# Single swaps in a nanobody against a mycobacterial DUF732 protein

The starting design was a 115-residue nanobody, and its target was a DUF732 domain-containing protein from Mycobacteriaceae, possibly a single domain of it. All structures and binding effects described here were computed, and none was measured.

Target sequence: MFSRLTTASAIVAAALGSTLALSTGTATASPAQDEQFANILTQLDIPHESPEQAATLGNHICRLLAENGAAGPNPVPVVRGVVTTLTNGGLEKGQAVQVMRASAAIYCPQFGSVMGR

Starting design: QVQLVESGGGLVQAGGSLRLSCAASGFTLNGLVVAWYRQAPGKEREWVAAIITAINSTKYADSVKGRFTISRDNAKNTVYLQMNSLKPEDTAVYYCYVDDYDDYWGQGTQVTVSA

Modelled complex:
Amino acid sequence: MFSRLTTASAIVAAALGSTLALSTGTATASPAQDEQFANILTQLDIPHESPEQAATLGNHICRLLAENGAAGPNPVPVVRGVVTTLTNGGLEKGQAVQVMRASAAIYCPQFGSVMGR
Amino acid sequence: QVQLVESGGGLVQAGGSLRLSCAASGFTLNGLVVAWYRQAPGKEREWVAAIITAINSTKYADSVKGRFTISRDNAKNTVYLQMNSLKPEDTAVYYCYVDDYDDYWGQGTQVTVSA
């Protein structure tokens, strides 16, 4: 359980929903999630200029998975297509797979079970 | 309403430079993979360079590494291909391509490099 983060001057949490992770399915990205994803890109040796730019990529990957049917009956072509899009953009195949898995884990966990190798 | 428009092609002598632009209207390039392809007469279309616009990650075909640079200006919704040290074998129609599950192609811009 998070410690509450409260401070009087922040309206925070109220927006509640702040940070972290345990929230009831608030899928909205938070600064902590964006930094977590950016750290993964750094570990994979993938350049990025800010956690916000990293998050743009992660959310776009989730959008591709959702819009093209990764939750549907034939997810393999969708997953392969996302990997191909990323490698066409300059990532190595291993980087692309790991970025896609991290995007799903952080921003769209409903697709975690369809991630292959 | 959704369009990719290439510009900047033309005739140039070998050793010269050109800068191609790919401007998008009706959708935003930031977050997408954008690539340049080229097709010389009688040849298949070949990949030249690509960029992941969100993170400025780039990749180049071996035949153009060190001579061409792909870049983006997300505020102008535009991707560029700077082509230096041009050779006659670079003569082709150059196409902008967006990989957003649905493939979008521009109409192409002619680059002609004279010996």

Residues are numbered sequentially along each chain, without an antibody numbering scheme. The nanobody lay across target helices and their neighbouring loops. In CDR1, Leu32 rested on the target's His60 and Val33 on its Thr85. From CDR2, Ile52, Ala54 and Ile55 gathered around the target's Leu57, while Lys59 reached its Gly90. In CDR3, Asp99 hydrogen-bonded to the target's Thr85 and Tyr101 met its Asn68. Framework residue Arg72 formed a salt bridge with the target's Glu49.

Each round made one swap in the parent sequence, meaning the best design up to that point.

## Round 1: Ile52 to Thr

Ile52, in CDR2, lay against the target's Leu57, Gly89 and Leu91. Relative to the parent sequence, Thr made the predicted interaction much weaker, and the swap was dropped. The variant could not be placed reliably on the target. Threonine keeps isoleucine's branching but is shorter and carries a hydroxyl, which probably suited the two leucines poorly.

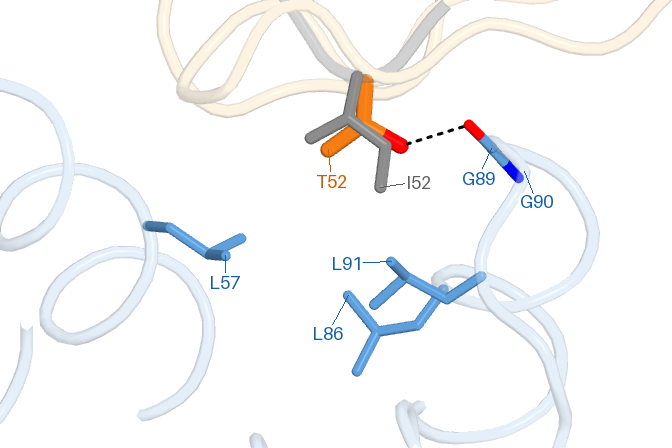
Ile52 to Thr near Leu57, Gly89 and Leu91, with the old side chain in gray, the new one in orange and target residues in blue. The close-ups each come from a single predicted structure, whose polar contacts are dashed; the text follows the consensus of the predictions, so the two can differ.

## Round 2: Lys59 to Tyr

Lys59, in CDR2, rested on Gly90 in a target loop. The Tyr variant was predicted to bind less tightly than the parent sequence and was set aside. Its position on the target was uncertain. A rigid ring may have followed the loop less easily than lysine's flexible chain, or the positive charge may have mattered.

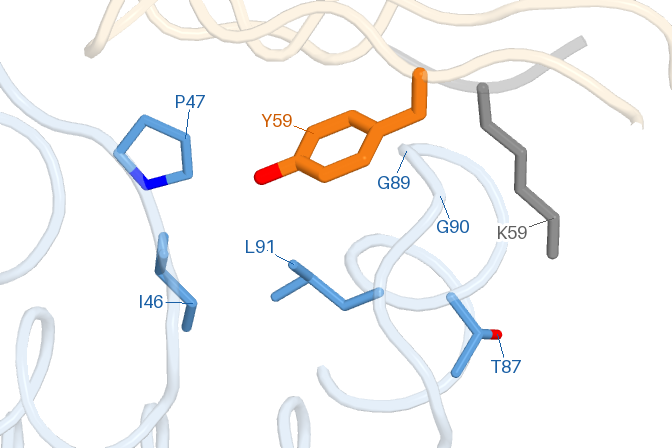
Lys59 to Tyr, with the target's Pro47, Gly89, Gly90 and Leu91.

## Round 3: Ser57 to Asp

Ser57, also in CDR2, only grazed the target's Gly89, Gly90 and Leu91. Swapping in Asp left the nanobody a far weaker predicted binder, so Ser stayed. No dependable binding arrangement emerged. A carboxylate beside backbone carbonyls and a leucine would shed water with little to compensate, which may explain the loss.

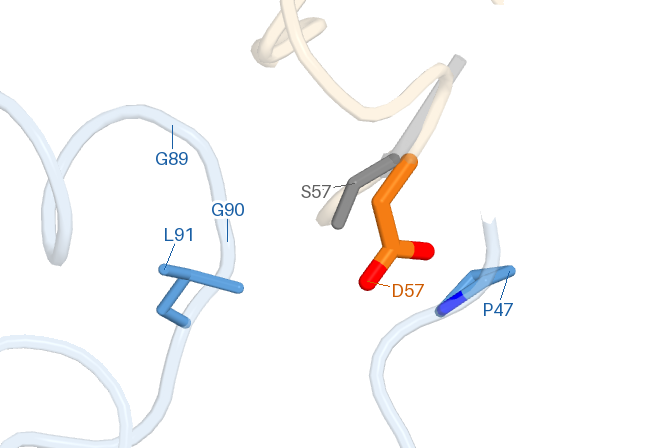
Ser57 to Asp, laid onto the earlier design's pose, with the target's Pro47, Gly89, Gly90 and Leu91.

## Round 4: Ala50 to Tyr

Ala50, at the base of CDR2, was in faint contact with the target's Asn88 and Gly89. In the calculations, the Tyr variant looked like a much worse binder than the parent sequence, and it was discarded. It had no well-defined position on the target. The light contact may have marked a gap just wide enough for a methyl group.

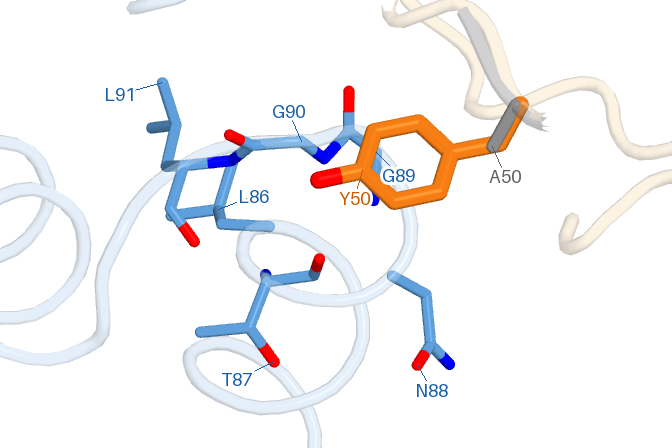
Ala50 to Tyr, laid onto the earlier design's pose, with the target's Thr87, Asn88, Gly89 and Gly90.

## Round 5: Lys59 to Asp

This swap reversed the charge of the CDR2 lysine lying on the target's Gly90. Relative to the parent sequence, Asp made the modelled interaction much weaker and was not kept. The complex could not be modelled with confidence. Both Tyr and Asp removed a long, flexible, positive side chain, and Asp perhaps cost more by bringing negative charge near the loop's carbonyls.

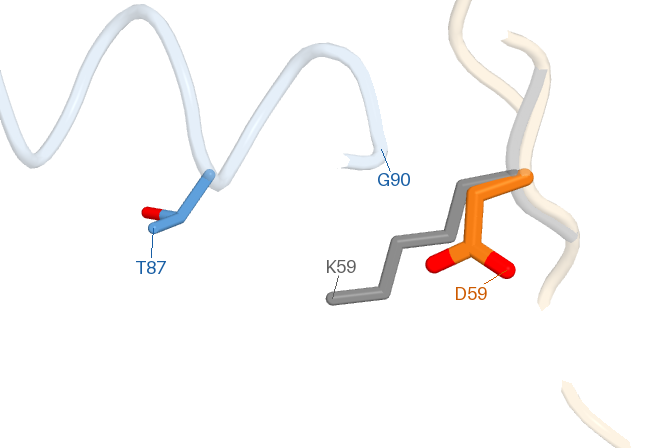
Lys59 to Asp, laid onto the earlier design's pose, with the target's Thr87 and Gly90.

## Round 6: Ile55 to Arg

Ile55, in CDR2, sat against the target's His48 and Leu57. The Arg variant was expected to bind far less tightly than the parent sequence, which stayed unchanged. No trustworthy placement was found. A long, charged side chain was probably a poor substitute for a compact hydrocarbon next to the target's leucine.

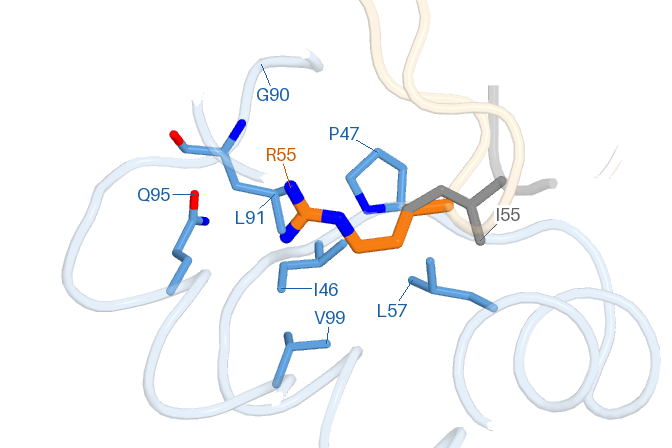
Ile55 to Arg, laid onto the earlier design's pose, with the target's Ile46, Pro47, Leu57 and Leu91.

## Round 7: Ile52 to Gly

This swap removed the CDR2 side chain that touched the target's Leu57, Gly89 and Leu91. Swapping in Gly left a much weaker predicted binder, and Ile was retained. The variant's docking was unresolved. Together with the Thr result, this suggested that the position needed nonpolar bulk, though glycine may also have loosened the loop.

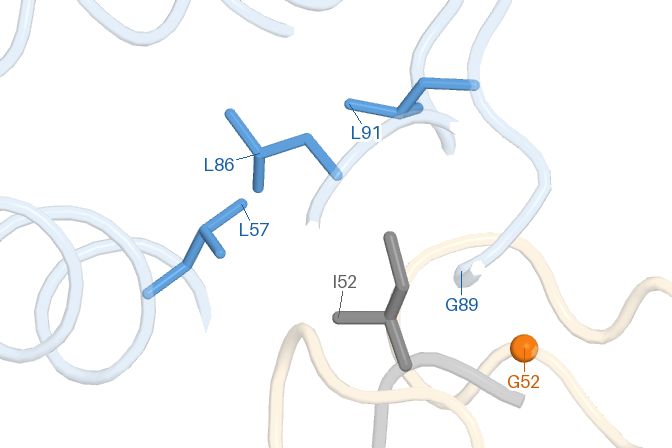
Ile52 to Gly, with the target's Leu57, Leu86, Gly89 and Leu91.

## Round 8: Tyr101 to Phe

Tyr101, in CDR3, leaned on the target's Asn68. The Phe variant looked like a better binder in the model and became the parent sequence.

Phe101 kept Asn68 and added the target's Leu64 and Gly81. Elsewhere, the binder's Ile52 gained the target's Leu86, while Ile55 lost the target's His48. Without its hydroxyl, the ring could probably settle further into the largely nonpolar surface between the helices.

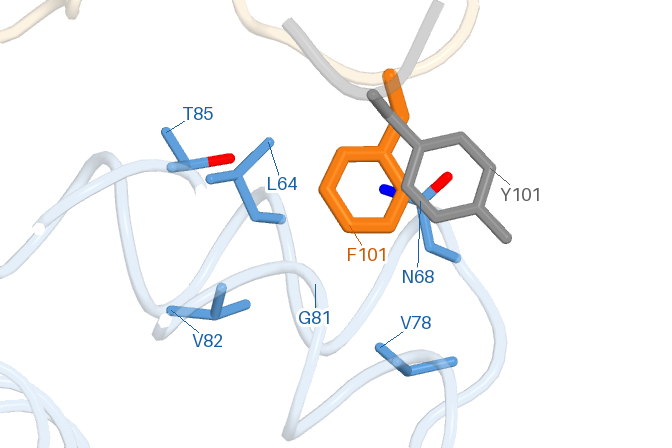
Tyr101 to Phe, with the target's Leu64, Asn68, Val78, Gly81 and Val82.

## Round 9: Phe27 to Leu

Phe27, in CDR1, had no lasting contact with the target. Relative to the parent sequence, Leu weakened the predicted interaction and was rejected. Leu27 did not engage the target either, and the binder's Ile52 lost the target's Leu86. Phenylalanine here often supports the CDR1 fold, so the effect may have been indirect.

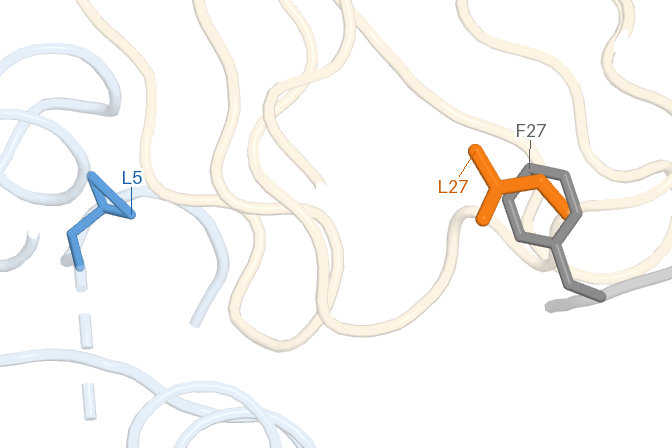
Phe27 to Leu, with the target's Leu5.

## Round 10: Gly26 to Met

Gly26, in CDR1, made no consistent target contact. The Met variant was computed to bind less tightly than the parent sequence and was not carried forward.

Met26 also stayed clear, but the nanobody shifted. Its Val33, Ala54 and Ile55 gained the target's Gly89, Thr56 and His48, respectively. Its Asn30 lost a hydrogen bond to the target's Gln53, and Ile52 left the target's Leu57 and Leu86. CDR1 may have relied on a backbone shape that glycine adopts easily.

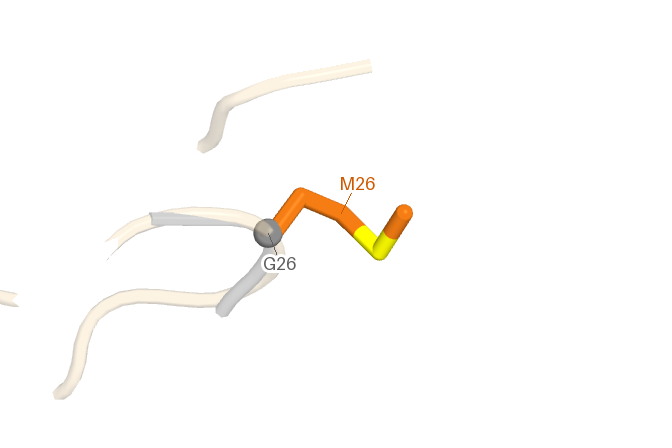
Gly26 to Met, with the old binder laid onto the new pose and no target residue close enough to draw.

## Round 11: Asp99 to Asn

Asp99, in CDR3, lay against the target's Thr85 and hydrogen-bonded to it. Swapping in Asn left a weaker predicted binder, so Asp stayed.

Asn99 lost Thr85 and made a backbone hydrogen bond with the target's His60, while the binder's Asp100 gained a salt bridge to the target's Arg63. These apparently did not make up for the loss. A carboxylate probably accepted threonine's hydrogen bond better than an amide could.

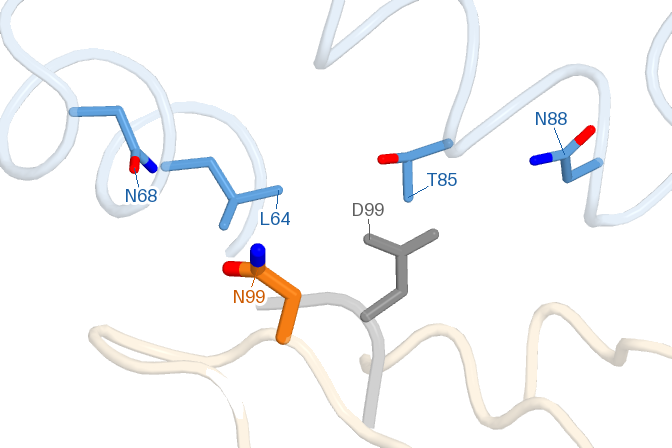
Asp99 to Asn, with the target's Leu64, Asn68, Thr85 and Asn88.

## Round 12: Ala50 to Asn

Ala50, in CDR2, still only brushed the target's Asn88 and Gly89. The Asn variant looked like a far worse binder than the parent sequence in the predictions and was dropped. Where it sat remained unclear. Since a modest amide and a large ring both fared badly, lack of room was the simplest reading.

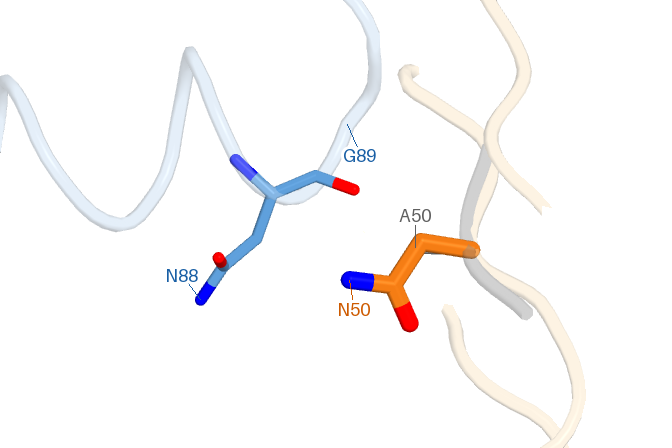
Ala50 to Asn, with the target's Asn88 and Gly89.

## Round 13: Ser57 to Tyr

In the current parent sequence, Ser57 of CDR2 hydrogen-bonded to the backbone of the target's Gly89. Tyr made the predicted interaction stronger, and this variant became the parent sequence, carrying Phe101 with it.

Tyr57 traded that bond for contact with the target's Ile46, Pro47, Gly90 and Leu91. The nanobody shifted, bringing Val33 onto the target's Asn88 and Gly89, and Ala50 onto that same glycine. Its Asn30, Ile52 and Ile55 lost their links to the target's Gln53, Leu86 and Ile46, respectively. The nonpolar loop surface probably rewarded a broad ring, which also fitted the poor result with Asp.

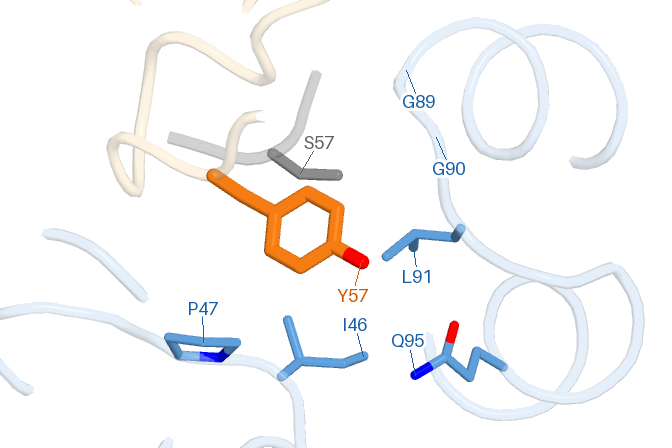
Ser57 to Tyr, with the target's Ile46, Pro47, Gly90 and Leu91.

## Round 14: Ile55 to Thr

Ile55, in CDR2, now touched the target's His48, Gln53 and Leu57. The Thr variant was predicted to bind much less tightly than the parent sequence and was set aside. It yielded no convincing complex. With both a small polar residue and a large charged one disfavored, hydrophobic character seemed to be what this position needed.

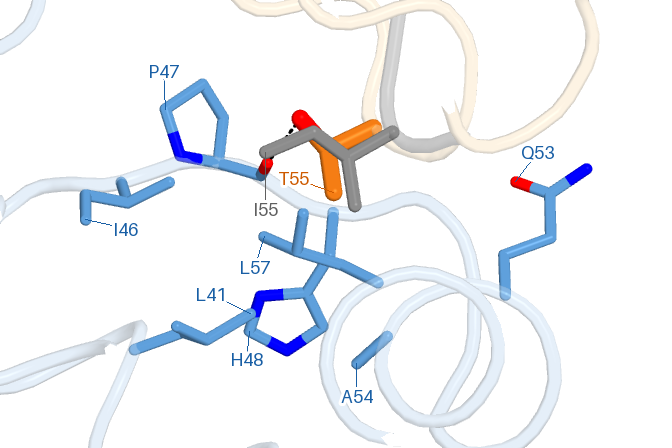
Ile55 to Thr, with the target's Ile46, His48, Gln53 and Leu57.

## Round 15: Ala54 to Pro

Ala54, in CDR2, rested on the target's helical Thr56 and Leu57. Swapping in Pro left the nanobody a far stronger predicted binder, and the variant became the parent sequence.

Pro54 kept those contacts and reached the target's His60, while the binder's Leu32 gained the target's Leu64, Thr85 and Leu86. The binder's Asn56 lost a hydrogen bond to the target's Glu49, and Tyr57 left the target's Gly90. Proline probably added nonpolar surface while stiffening CDR2 in a shape that fitted the helix.

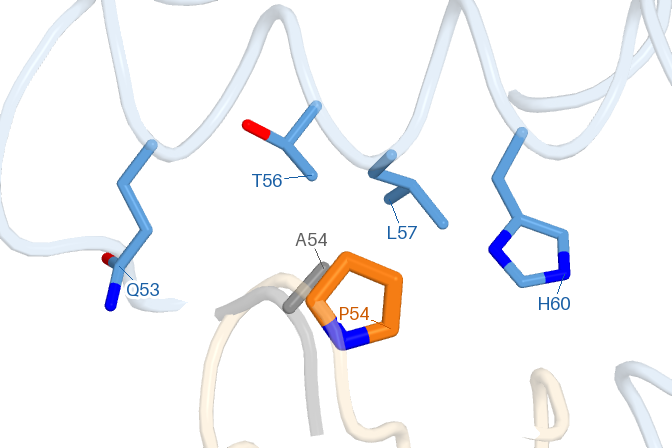
Ala54 to Pro, with the target's Gln53, Thr56, Leu57 and His60.

## Round 16: Asp99 to Tyr

Asp99, in CDR3, now hydrogen-bonded to the target's Thr85 and Asn88, and still pressed against the threonine. The Tyr variant looked like a worse binder than the parent sequence in the model and was not kept.

Tyr99 touched the target's Gly81, Thr84 and Thr85 but lost the hydrogen bonds. The binder's Tyr97 and Asp100 lost theirs to the target's Asn88 and His60, and Trp47 left the target's Gly90. As with Asn, removing the carboxylate seemed to cost more than the new contacts returned.

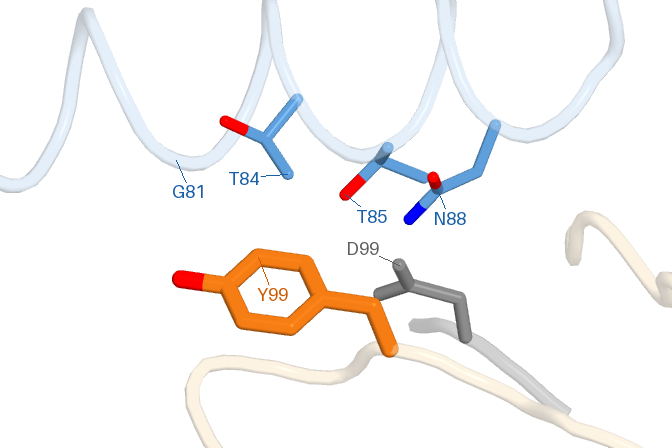
Asp99 to Tyr, with the target's Gly81, Thr84, Thr85 and Asn88.

## Round 17: Leu29 to Asn

Leu29, in CDR1, had no persistent contact with the target. Relative to the parent sequence, Asn made the predicted interaction neither clearly stronger nor weaker, and Leu was retained. Asn29 touched the target's Arg63, but this presumably peripheral contact brought no evident benefit.

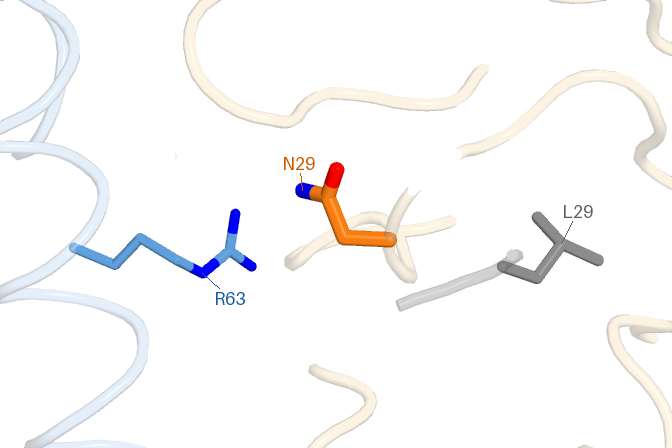
Leu29 to Asn, with the old binder laid onto the new pose, beside the target's Arg63.

## The final design

The best design came from round 15 and combined Tyr101 to Phe, Ser57 to Tyr and Ala54 to Pro. It was predicted to bind far better than the starting design, with a confidently modelled interface.

Final sequence: QVQLVESGGGLVQAGGSLRLSCAASGFTLNGLVVAWYRQAPGKEREWVAAIITPINYTKYADSVKGRFTISRDNAKNTVYLQMNSLKPEDTAVYYCYVDDFDDYWGQGTQVTVSA

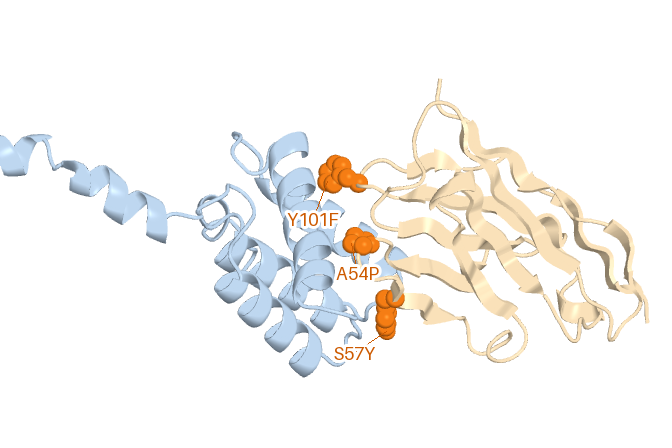
The whole final complex, with the target in pale blue, the binder in pale orange and the side chains that differ from the start as orange spheres.

## What this target wants from a binder

The predictions favored a largely nonpolar CDR2. They kept Ile52 against the target's Gly89 and Leu91, and Ile55 against its His48, Gln53 and Leu57. They preferred a rigid proline at binder position 54, on the helix bearing Thr56, Leu57 and His60, and an aromatic ring at 57, over the target's Pro47 and Leu91. Binder position 50 did best as a small alanine beside the target's Gly89, and 59 as a long, flexible lysine over its Gly90.

In CDR3, they favored a hydroxyl-free Phe101 against the target's Asn68, Val78, Gly81 and Val82, with Asp99 hydrogen-bonding to its Thr85 and Asn88. The binder's Leu32, Val33, Trp47, Tyr97 and Asp100 also contributed contacts but were never varied.

The predictions argued against shrinking Ile52, putting polar side chains at binder positions 52 or 55, introducing negative charge at 57 or 59, enlarging Ala50 or giving up the Asp99 carboxylate. They also favored leaving Gly26 and Phe27 alone, even though neither held a steady contact with the target.